User: The target is a DNA-binding protein from Gammaproteobacteria.
Target sequence: MQLSSAAVDLPISHSPLLTLAELAKLLSRSPQGLRVSISANTEFGAALRRAKVKMGRRIYFKRTLIYQLIDDSTGR
Starting binder, an antibody Fv with each chain numbered sequentially from its first residue: VH: QVQLVQSGAELKKPGSSVKVSCKASGYTFTSHAMNWVKQAPGQGLEWIGRIKPSNGNTHYNQDFKDKATLTVDKSTNTAYMELSSLRSEDTAVYYCARRYDIALKDWGQGTLVTVSS VL: DIQMTQSPSTLSASVGDRVTITCKASENIGLLLSWYQQKPGKAPKLLIYGASRLQTGVPSRFSGSGSGTDFTLTISSLQPDDFATYYCGQIKDGSWTFGQGTKVEVK

Predicted structure:
Amino acid sequence: MQLSSAAVDLPISHSPLLTLAELAKLLSRSPQGLRVSISANTEFGAALRRAKVKMGRRIYFKRTLIYQLIDDSTGR
Amino acid sequence: QVQLVQSGAELKKPGSSVKVSCKASGYTFTSHAMNWVKQAPGQGLEWIGRIKPSNGNTHYNQDFKDKATLTVDKSTNTAYMELSSLRSEDTAVYYCARRYDIALKDWGQGTLVTVSS
Amino acid sequence: DIQMTQSPSTLSASVGDRVTITCKASENIGLLLSWYQQKPGKAPKLLIYGASRLQTGVPSRFSGSGSGTDFTLTISSLQPDDFATYYCGQIKDGSWTFGQGTKVEVK
């Protein structure tokens, strides 16, 4: 099960999906700031909405689509 | 498995130009940006720029925007970097490096360009 | 431009030592940091990405930590194969910048 010393310090999950909190940490943004960006009529906001996946009551973001945003200066 | 194979060493005179190639295999060439990195003798790593092979879009380090030109040939899975108006300070090893996720995961073997009178 | 400052520039160590290298970013880069190892005459090799995620095939004695502006690469018990130069690199705004390097050499 917990093998664990190598895994102990991982700041975000290895899954293909990121939570809002994980995304905020990855991008150096606040979670509240990201919520504002997701709602904004901007290219960055639109890209965040394209990456968003709702699963039940929880929202997630597709990791691959978020990584693509980092190489793009639009959406600011 | 991913491989990036670069063209061989070049000895050039000041004022000339050089074009370094980087042939990619082992992955879908159009799916990942190709980056170029300079390492002068005894020095660290300096990013030159990147090109997205899918559409040819480039993004350059400001220090290299008048020095380097990045292109690709999708039919041969090859990226190119051309350096113009060569000077002695352009003597360096130049690497191509494929971005995967948020890191430069795969690197070519490097191409030494020597600029000497 | 985001500047990356590594310390120390040179580090003398013996096999078995715990080695710690730090990297400081001039602004908050979240977790968008990677560590590379380079031996003379060879291309850099990715060790760690996302600040702490170990690349496949890299020995578990390597680890990374930190977020924001302060990051650390640790080698828990230095091996002969680990004498090399180490670089951090960041990608926050789609432009790479690297630390100046840390040479780990035999004491």
The structures are computer models, and each effect on binding is a prediction scored from those models, not a measurement. First mutant: L:p.Gly30Phe/L:p.Ile91Leu, one replacement in CDR-L1 and one in CDR-L3. How does it compare with the starting design?

Expert: It is inferior by the score, so the starting design remains the running best. There, L:Gly30 lightly touches target Lys25, Leu26 and Ser28, and L:Ile91 grazes target Ile70. With both replacements, the model no longer settles on a trustworthy arrangement, so no new contacts can be read. One possible reason is crowding, since phenylalanine puts a large ring where glycine has no side chain. The pair doesn't show which change does the harm.

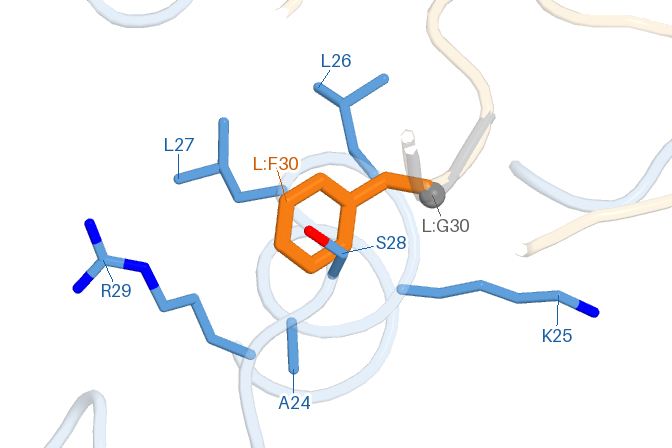
Close-up of L:p.Gly30Phe laid onto the earlier design's pose, near target Lys25, Leu26 and Ser28, with the old side chain gray, the new one orange and the target blue. Only one of the repeated predictions is pictured each time, with dashes for its possible hydrogen bonds; the text goes by what most predictions agree on, which may be fewer bonds.

User: Next, H:p.Arg99Ala/L:p.Lys92Arg, in CDR-H3 and CDR-L3. What does this do?

Expert: This mutant is far superior by the score and becomes the running best. H:Arg99 had a salt bridge with target Asp71 and a hydrogen bond to the backbone of target Tyr67; H:Ala99 simply packs against Asp71. L:Lys92 hydrogen-bonded target Ser28, which L:Arg92 only brushes. The whole pose shifts: H:Arg50 trades its salt bridge with Asp71 for a hydrogen bond to the backbone of target Ser73, while the backbones of H:Ser31 and H:Asp101 bond to target Gln68 and Asp71. The smaller alanine may leave room for that shift, but the two replacements are not separated.

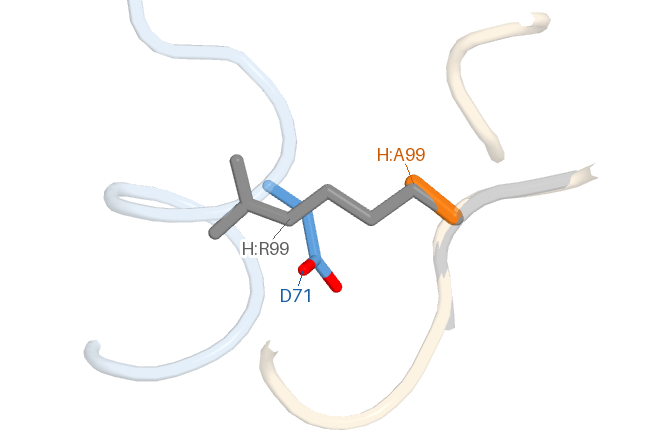
Close-up of H:p.Arg99Ala, with the old binder laid onto the new pose, beside target Asp71.

User: Now CDR-L1 again: L:p.Asn28Ser/L:p.Gly30Val. Better or worse than the running best?

Expert: Far inferior by the score, so neither replacement is kept. L:Asn28 packs against target Ser28 and bonds to it through its own backbone, and L:Gly30 lies close to target Lys25, Leu26 and Ser28. The mutant yields no reliable pose, leaving the fate of those contacts unknown. Valine's added bulk at position 30 may be part of the problem, though serine arrives with it.

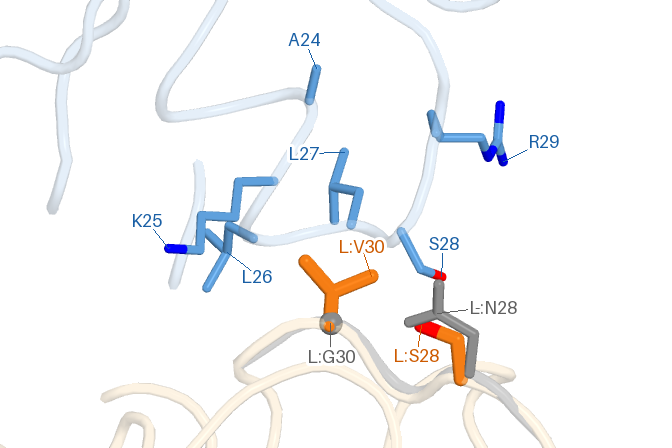
Close-up of L:p.Asn28Ser/L:p.Gly30Val laid onto the earlier design's pose, near target Lys25, Leu26 and Ser28.

User: What about a charge reversal in CDR-L3, L:p.Asp93Arg?

Expert: It is level with the running best by the score and is not carried forward. L:Asp93 only skims target Gly75; L:Arg93 skims Gly75 and target Arg76. Neighboring L:Arg92 gains packing on target Leu27 and hydrogen bonds to the backbones of Leu27 and Ser28, yet the prediction doesn't improve. Position 93 probably touches the target too lightly for its charge to count for much.

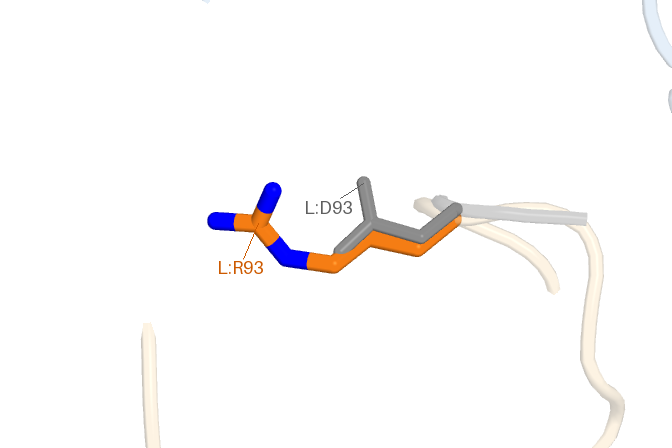
Close-up of L:p.Asp93Arg, with no target residue close enough to be drawn.

User: And H:p.Asp101Met, in CDR-H3?

Expert: By the score, the mutant is superior, and H:Met101 joins the running best. The listed contacts are the same before and after: the residue packs on target Tyr67, and its backbone hydrogen-bonds target Asp71. What changes is the side chain's character. A likely reason is that methionine removes a negative charge near the acidic Asp71.

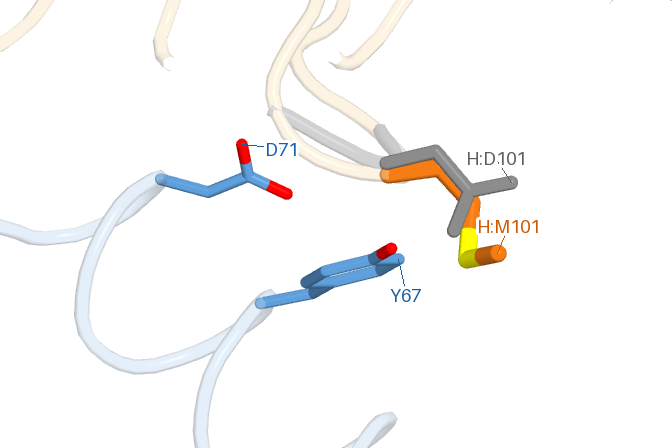
Close-up of H:p.Asp101Met, with the old binder laid onto the new pose, near target Tyr67 and Asp71.

User: Back to light-chain position 93, this time with no side chain at all: L:p.Asp93Gly?

Expert: The score again puts the mutant on a par with the running best, which stays unchanged. L:Asp93 lightly touches target Gly75 and Arg76, and L:Gly93 keeps only the touch on Arg76. L:Arg92 again picks up hydrogen bonds to the backbones of target Leu27 and Ser28, and packs on Ser28. Aspartate, arginine and glycine all score alike here, which suggests a tolerant position at the edge of the interface.

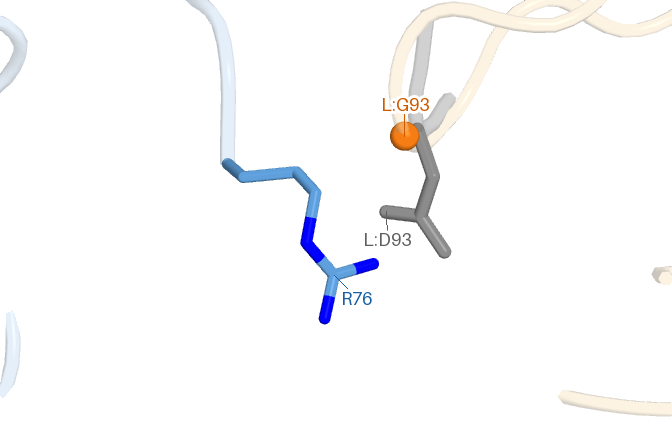
Close-up of L:p.Asp93Gly near target Arg76.

User: Take H:p.Tyr100Phe/L:p.Gly94Asp, in CDR-H3 and CDR-L3. How does that fare?

Expert: It is far inferior by the score and is dropped. H:Tyr100 and H:Phe100 both touch target Asp71 only lightly. L:Gly94 grazes target Ser73 and Gly75, whereas L:Asp94 packs on Ser73. Elsewhere, H:Arg50 loses its bond to the backbone of Ser73, H:Ser31 loses its backbone bond to Gln68, and H:Lys52 gives up a salt bridge with target Asp72 for a hydrogen bond to that residue's backbone. Those losses may explain the drop, but not which replacement causes them.

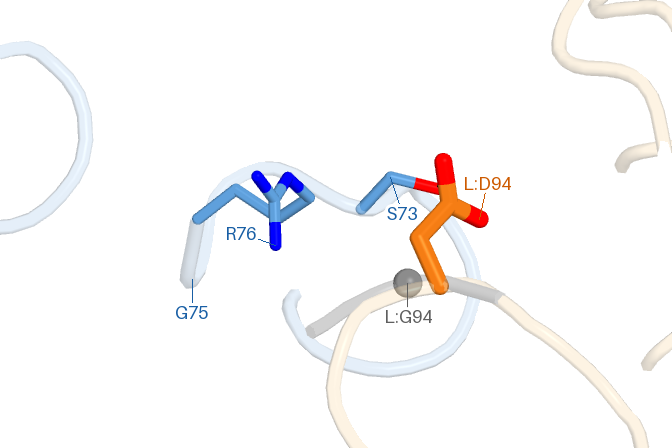
Close-up of L:p.Gly94Asp near target Ser73, Gly75 and Arg76.

User: Next is H:p.Ala33Pro/L:p.Arg92Glu, one in CDR-H1 and the other a charge reversal in CDR-L3. What is predicted?

Expert: The mutant is superior by the score, and both replacements enter the running best. H:Ala33 barely reached target Asp71 and Asp72; H:Pro33 packs on both. L:Arg92 only brushed Ser28, while L:Glu92 hydrogen-bonds it, forms a salt bridge with target Arg76 and bonds to Arg76 through its own backbone too. The pose moves, changing how H:Arg50 hydrogen-bonds Ser73 and costing H:Lys52 and H:His59 their packing on target Asp72 and Thr74. Glutamate's charge, opposite to that of Arg76, plausibly helps, but the pair leaves the credit shared.

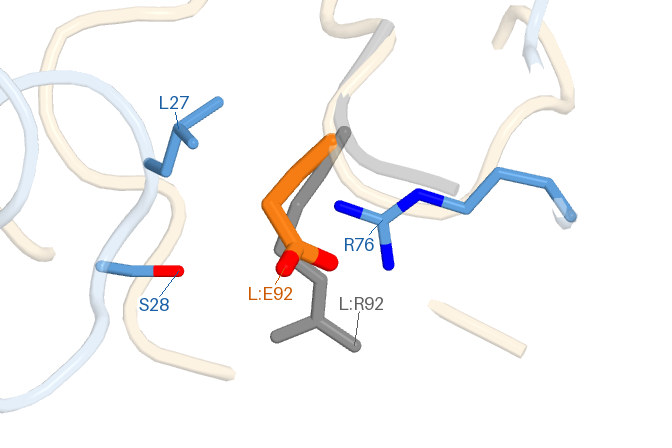
Close-up of L:p.Arg92Glu near target Leu27, Ser28 and Arg76.

User: H:Tyr100 comes up again, alone this time: H:p.Tyr100Asn?

Expert: Far inferior by the score, so tyrosine stays. H:Tyr100 makes only a light touch on target Asp71, and the asparagine mutant has no dependable pose to compare. So slight a contact doesn't explain so large a drop. Losing the aromatic ring may unsettle CDR-H3 itself, though the contacts cannot confirm it.

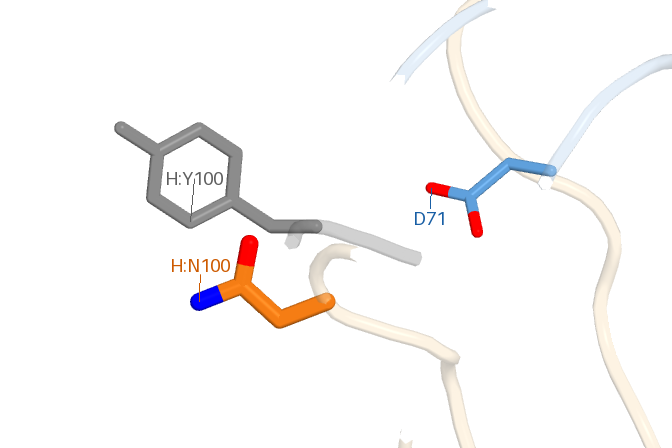
Close-up of H:p.Tyr100Asn near target Asp71.

User: Then another CDR-L1 pair, L:p.Asn28Leu/L:p.Gly30Thr?

Expert: The running best holds; this mutant is far inferior by the score. It puts at risk the packing and backbone hydrogen bond of L:Asn28 at target Ser28, along with the close approach of L:Gly30 to Lys25, Leu26 and Ser28. The modelled complex is too uncertain to show what replaces them. Threonine, like valine and phenylalanine, adds bulk at position 30, a plausible but unisolated cause.

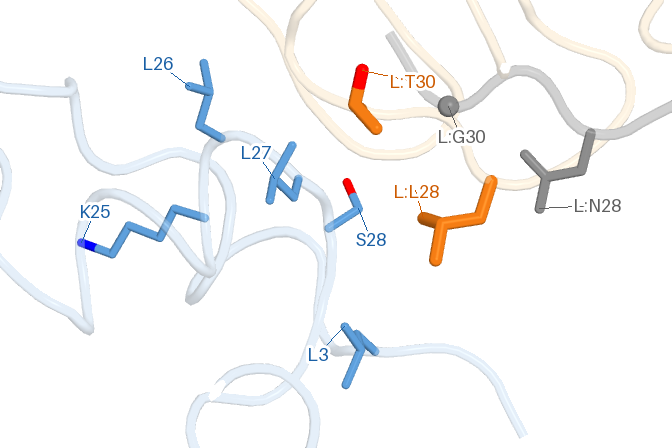
Close-up of L:p.Asn28Leu/L:p.Gly30Thr near target Lys25, Leu26, Leu27 and Ser28.

User: In CDR-H2, what does H:p.Arg50Gly do?

Expert: By the score it is far inferior, and H:Arg50 is retained. That arginine hydrogen-bonds target Ser73, whereas H:Gly50 has no lasting contact with the target. L:Glu92 also loses its hydrogen bond to Ser28. The simplest inference is that glycine has no side chain with which to replace the arginine's bond. As a single replacement, this one ties the predicted loss to position 50.

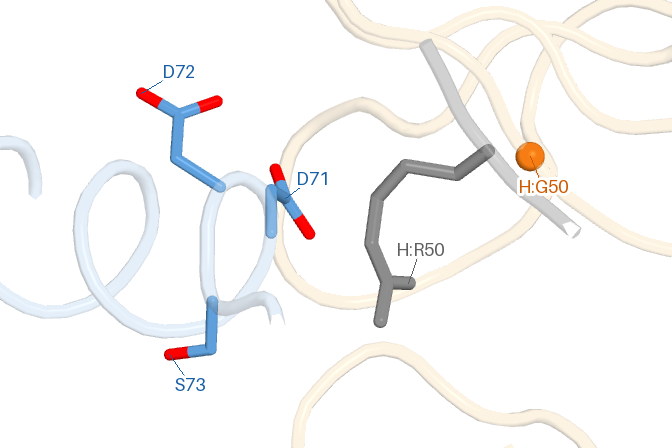
Close-up of H:p.Arg50Gly near target Asp71, Asp72 and Ser73.

User: Now CDR-L2, swapping a charge for a large aromatic: L:p.Arg53Trp?

Expert: No real difference by the score, so the running best keeps its arginine. L:Arg53 hydrogen-bonds the backbone of target Ser13 but sits near the like-charged target Arg63. L:Trp53 bonds instead to the backbone of target Ile12 and packs on Ile12, Ser13 and His14, while H:Lys52 gains packing on Asp72. The added packing may merely offset the bond that is given up.

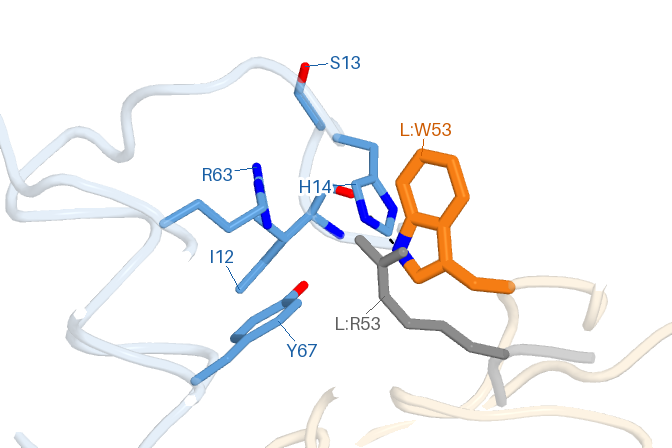
Close-up of L:p.Arg53Trp near target Ile12, Ser13, His14 and Arg63.

User: Consider H:p.Ile102Tyr/L:p.Ile29Leu, in CDR-H3 and CDR-L1.

Expert: This mutant is far inferior by the score and is set aside. H:Ile102 packs on target Tyr67 and Ile70 and bonds to Asp71 through its backbone; L:Ile29 only grazes Leu26 and Ser28. No believable pose emerges for the pair. Tyrosine may be too bulky for the space isoleucine fills, but leucine's share is unknown.

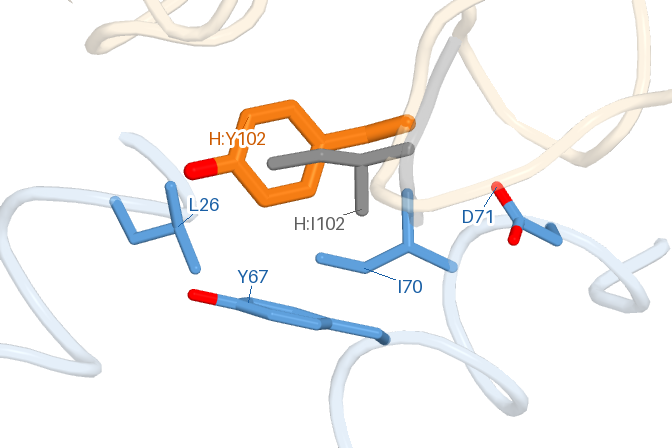
Close-up of H:p.Ile102Tyr near target Leu26, Tyr67, Ile70 and Asp71.

User: What if L:Gly30 alone changes, as L:p.Gly30Asn?

Expert: Far inferior by the score, even though the new side chain finds partners, so glycine stays. L:Asn30 hydrogen-bonds the backbones of target Lys25 and Leu26 and packs on Leu26. But the pose shifts: L:Leu31 loses its packing on Lys25 and its backbone-to-backbone bond with Leu26, and L:Asn28 no longer packs on Ser28. New contacts, including a salt bridge from H:Lys52 to target Glu43, don't make up for this. The extra side chain probably displaces a loop that already fits closely.

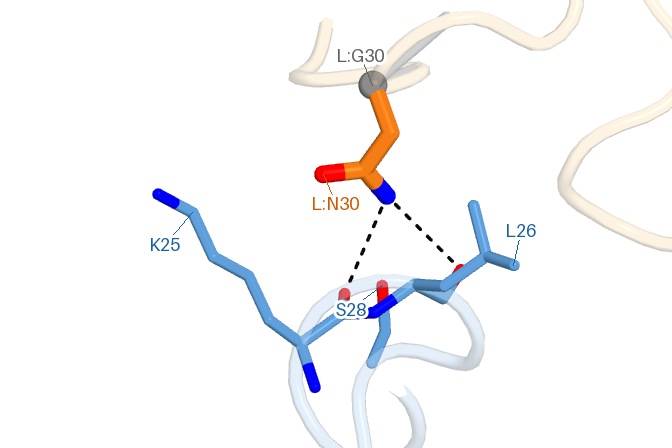
Close-up of L:p.Gly30Asn, with the old binder laid onto the new pose, near target Lys25, Leu26 and Ser28.

User: And L:p.Leu32Phe/L:p.Tyr49Phe, in CDR-L1 and the framework?

Expert: It is far inferior by the score; both original residues remain. L:Leu32 packs on target Leu26 and Ile70, and L:Tyr49 lightly touches Tyr67. The mutant's pose is too doubtful to interpret. Phenylalanine's larger ring may not fit in leucine's place, but the framework change could equally contribute.

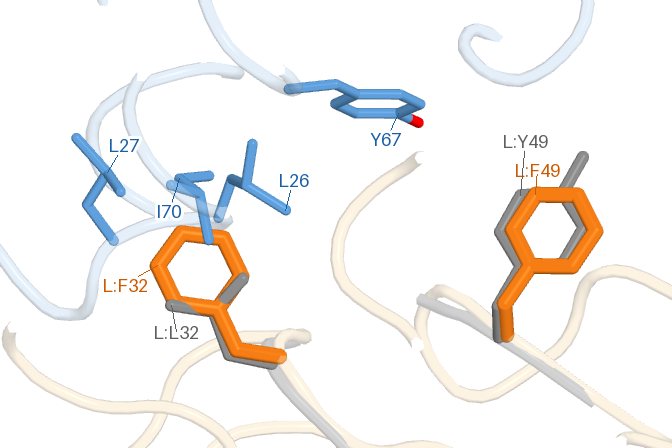
Close-up of L:p.Leu32Phe/L:p.Tyr49Phe laid onto the earlier design's pose, near target Leu26, Tyr67 and Ile70.

User: How about H:p.Ile102His/L:p.Leu31Tyr, in CDR-H3 and CDR-L1?

Expert: The score makes it far inferior, and the running best is unchanged. H:Ile102 packs on Tyr67 and Ile70, while L:Leu31 packs on Lys25 and Leu26 and shares a backbone-to-backbone hydrogen bond with Leu26. The model offers no firm arrangement after the change. Both replacements put a more polar ring where an aliphatic side chain packed, a likely but undivided cause.

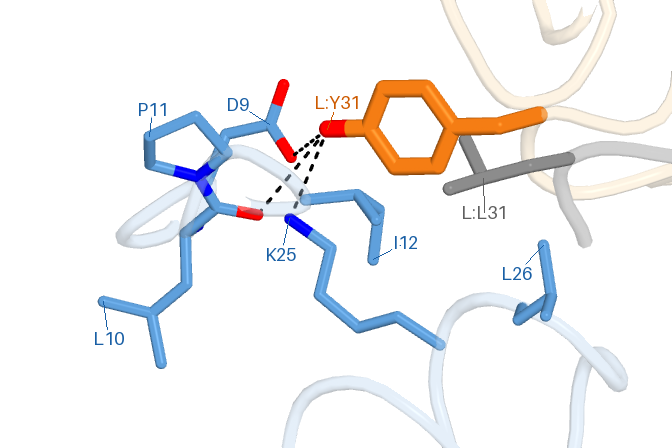
Close-up of L:p.Leu31Tyr near target Ile12, Lys25 and Leu26.

User: Next, H:p.Pro33Lys/L:p.Asn28Gly, placing a positive charge near the target's acidic pair.

Expert: Despite that charge, the mutant is far inferior by the score and is not adopted. H:Pro33 packs on Asp71 and Asp72; H:Lys33 hydrogen-bonds both their backbones and packs on Asp72. Meanwhile L:Gly28 merely brushes Ser28, losing the packing and backbone bond of L:Asn28. H:Arg50 loses its bond to Ser73, H:Ala99 its packing on Asp71, and L:Glu92 its bond to Ser28. The longer lysine may disturb its neighbors, but the glycine could be as much to blame.

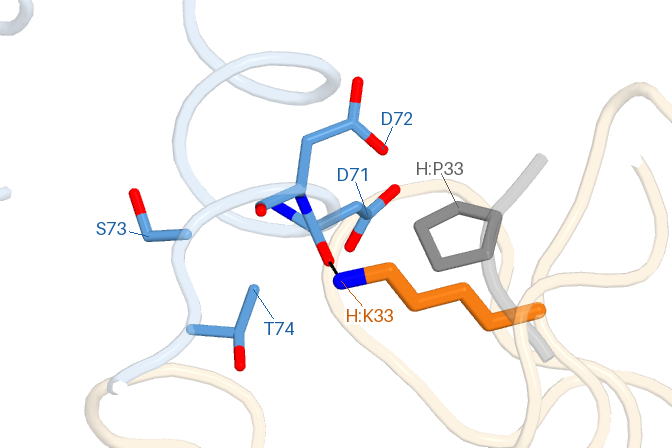
Close-up of H:p.Pro33Lys near target Asp71, Asp72 and Ser73.

User: And H:p.Ile102Phe/L:p.Arg53Tyr, in CDR-H3 and CDR-L2?

Expert: Again far inferior by the score, so neither is kept. H:Ile102 loses its known setting against Tyr67 and Ile70, L:Arg53 its bond to the backbone of Ser13, and no credible pose shows what follows. Phenylalanine is nonpolar like isoleucine, so its larger size is the likelier difficulty. Tryptophan at L:53 was tolerated, but that doesn't clear tyrosine.

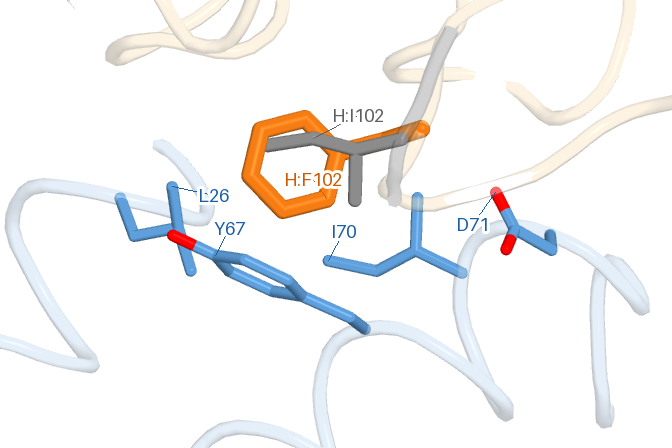
Close-up of H:p.Ile102Phe laid onto the earlier design's pose, near target Leu26, Tyr67, Ile70 and Asp71.

User: Which design is the overall best?

Expert: It is the one completed by H:p.Ala33Pro/L:p.Arg92Glu. Relative to the start, it carries H:p.Ala33Pro/H:p.Arg99Ala/H:p.Asp101Met/L:p.Lys92Glu, and it is far superior by the score.
Final binder sequence: VH: QVQLVQSGAELKKPGSSVKVSCKASGYTFTSHPMNWVKQAPGQGLEWIGRIKPSNGNTHYNQDFKDKATLTVDKSTNTAYMELSSLRSEDTAVYYCARAYMIALKDWGQGTLVTVSS VL: DIQMTQSPSTLSASVGDRVTITCKASENIGLLLSWYQQKPGKAPKLLIYGASRLQTGVPSRFSGSGSGTDFTLTISSLQPDDFATYYCGQIEDGSWTFGQGTKVEVK

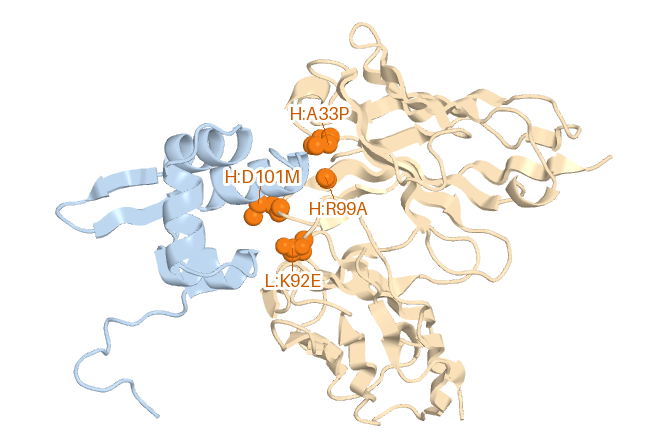
The whole final complex, with the target pale blue, the binder pale orange and the side chains that differ from the start shown as orange spheres.

User: So what does this target want from a binder?

Expert: The predictions favor a close, mostly nonpolar fit, with a few well-placed polar contacts. In the heavy chain, small or nonpolar residues suit the surface around Asp71: H:Pro33, H:Ala99 and H:Met101. Of these, only methionine was tested alone. H:Ile102 should stay aliphatic against Tyr67 and Ile70, since tyrosine, histidine and phenylalanine all fail there, though always with a partner change. Keep H:Arg50 for Ser73, and keep H:Tyr100, whose value exceeds what its contacts explain.

In the light chain, L:Gly30 should remain glycine. Four different side chains fail there, and asparagine does so alone. L:Asn28, L:Leu31 and L:Leu32 are best left as they are beside Ser28, Lys25, Leu26 and Ile70, although every test of them came in a pair. An acidic residue at L:92 can engage Arg76 and Ser28, with its benefit still tied to H:Pro33. Positions L:53 and L:93 look more forgiving, at least for the single changes tried.

The main things to avoid are bulk in the tight CDR-L1 turn, rings in place of H:Ile102, and the assumption that more charge near Asp71 and Asp72 must help: losing H:Arg99 accompanied a large predicted gain, and adding H:Lys33 a large predicted loss. A new hydrogen bond is worth little, by these predictions, if it shifts the contacts around it.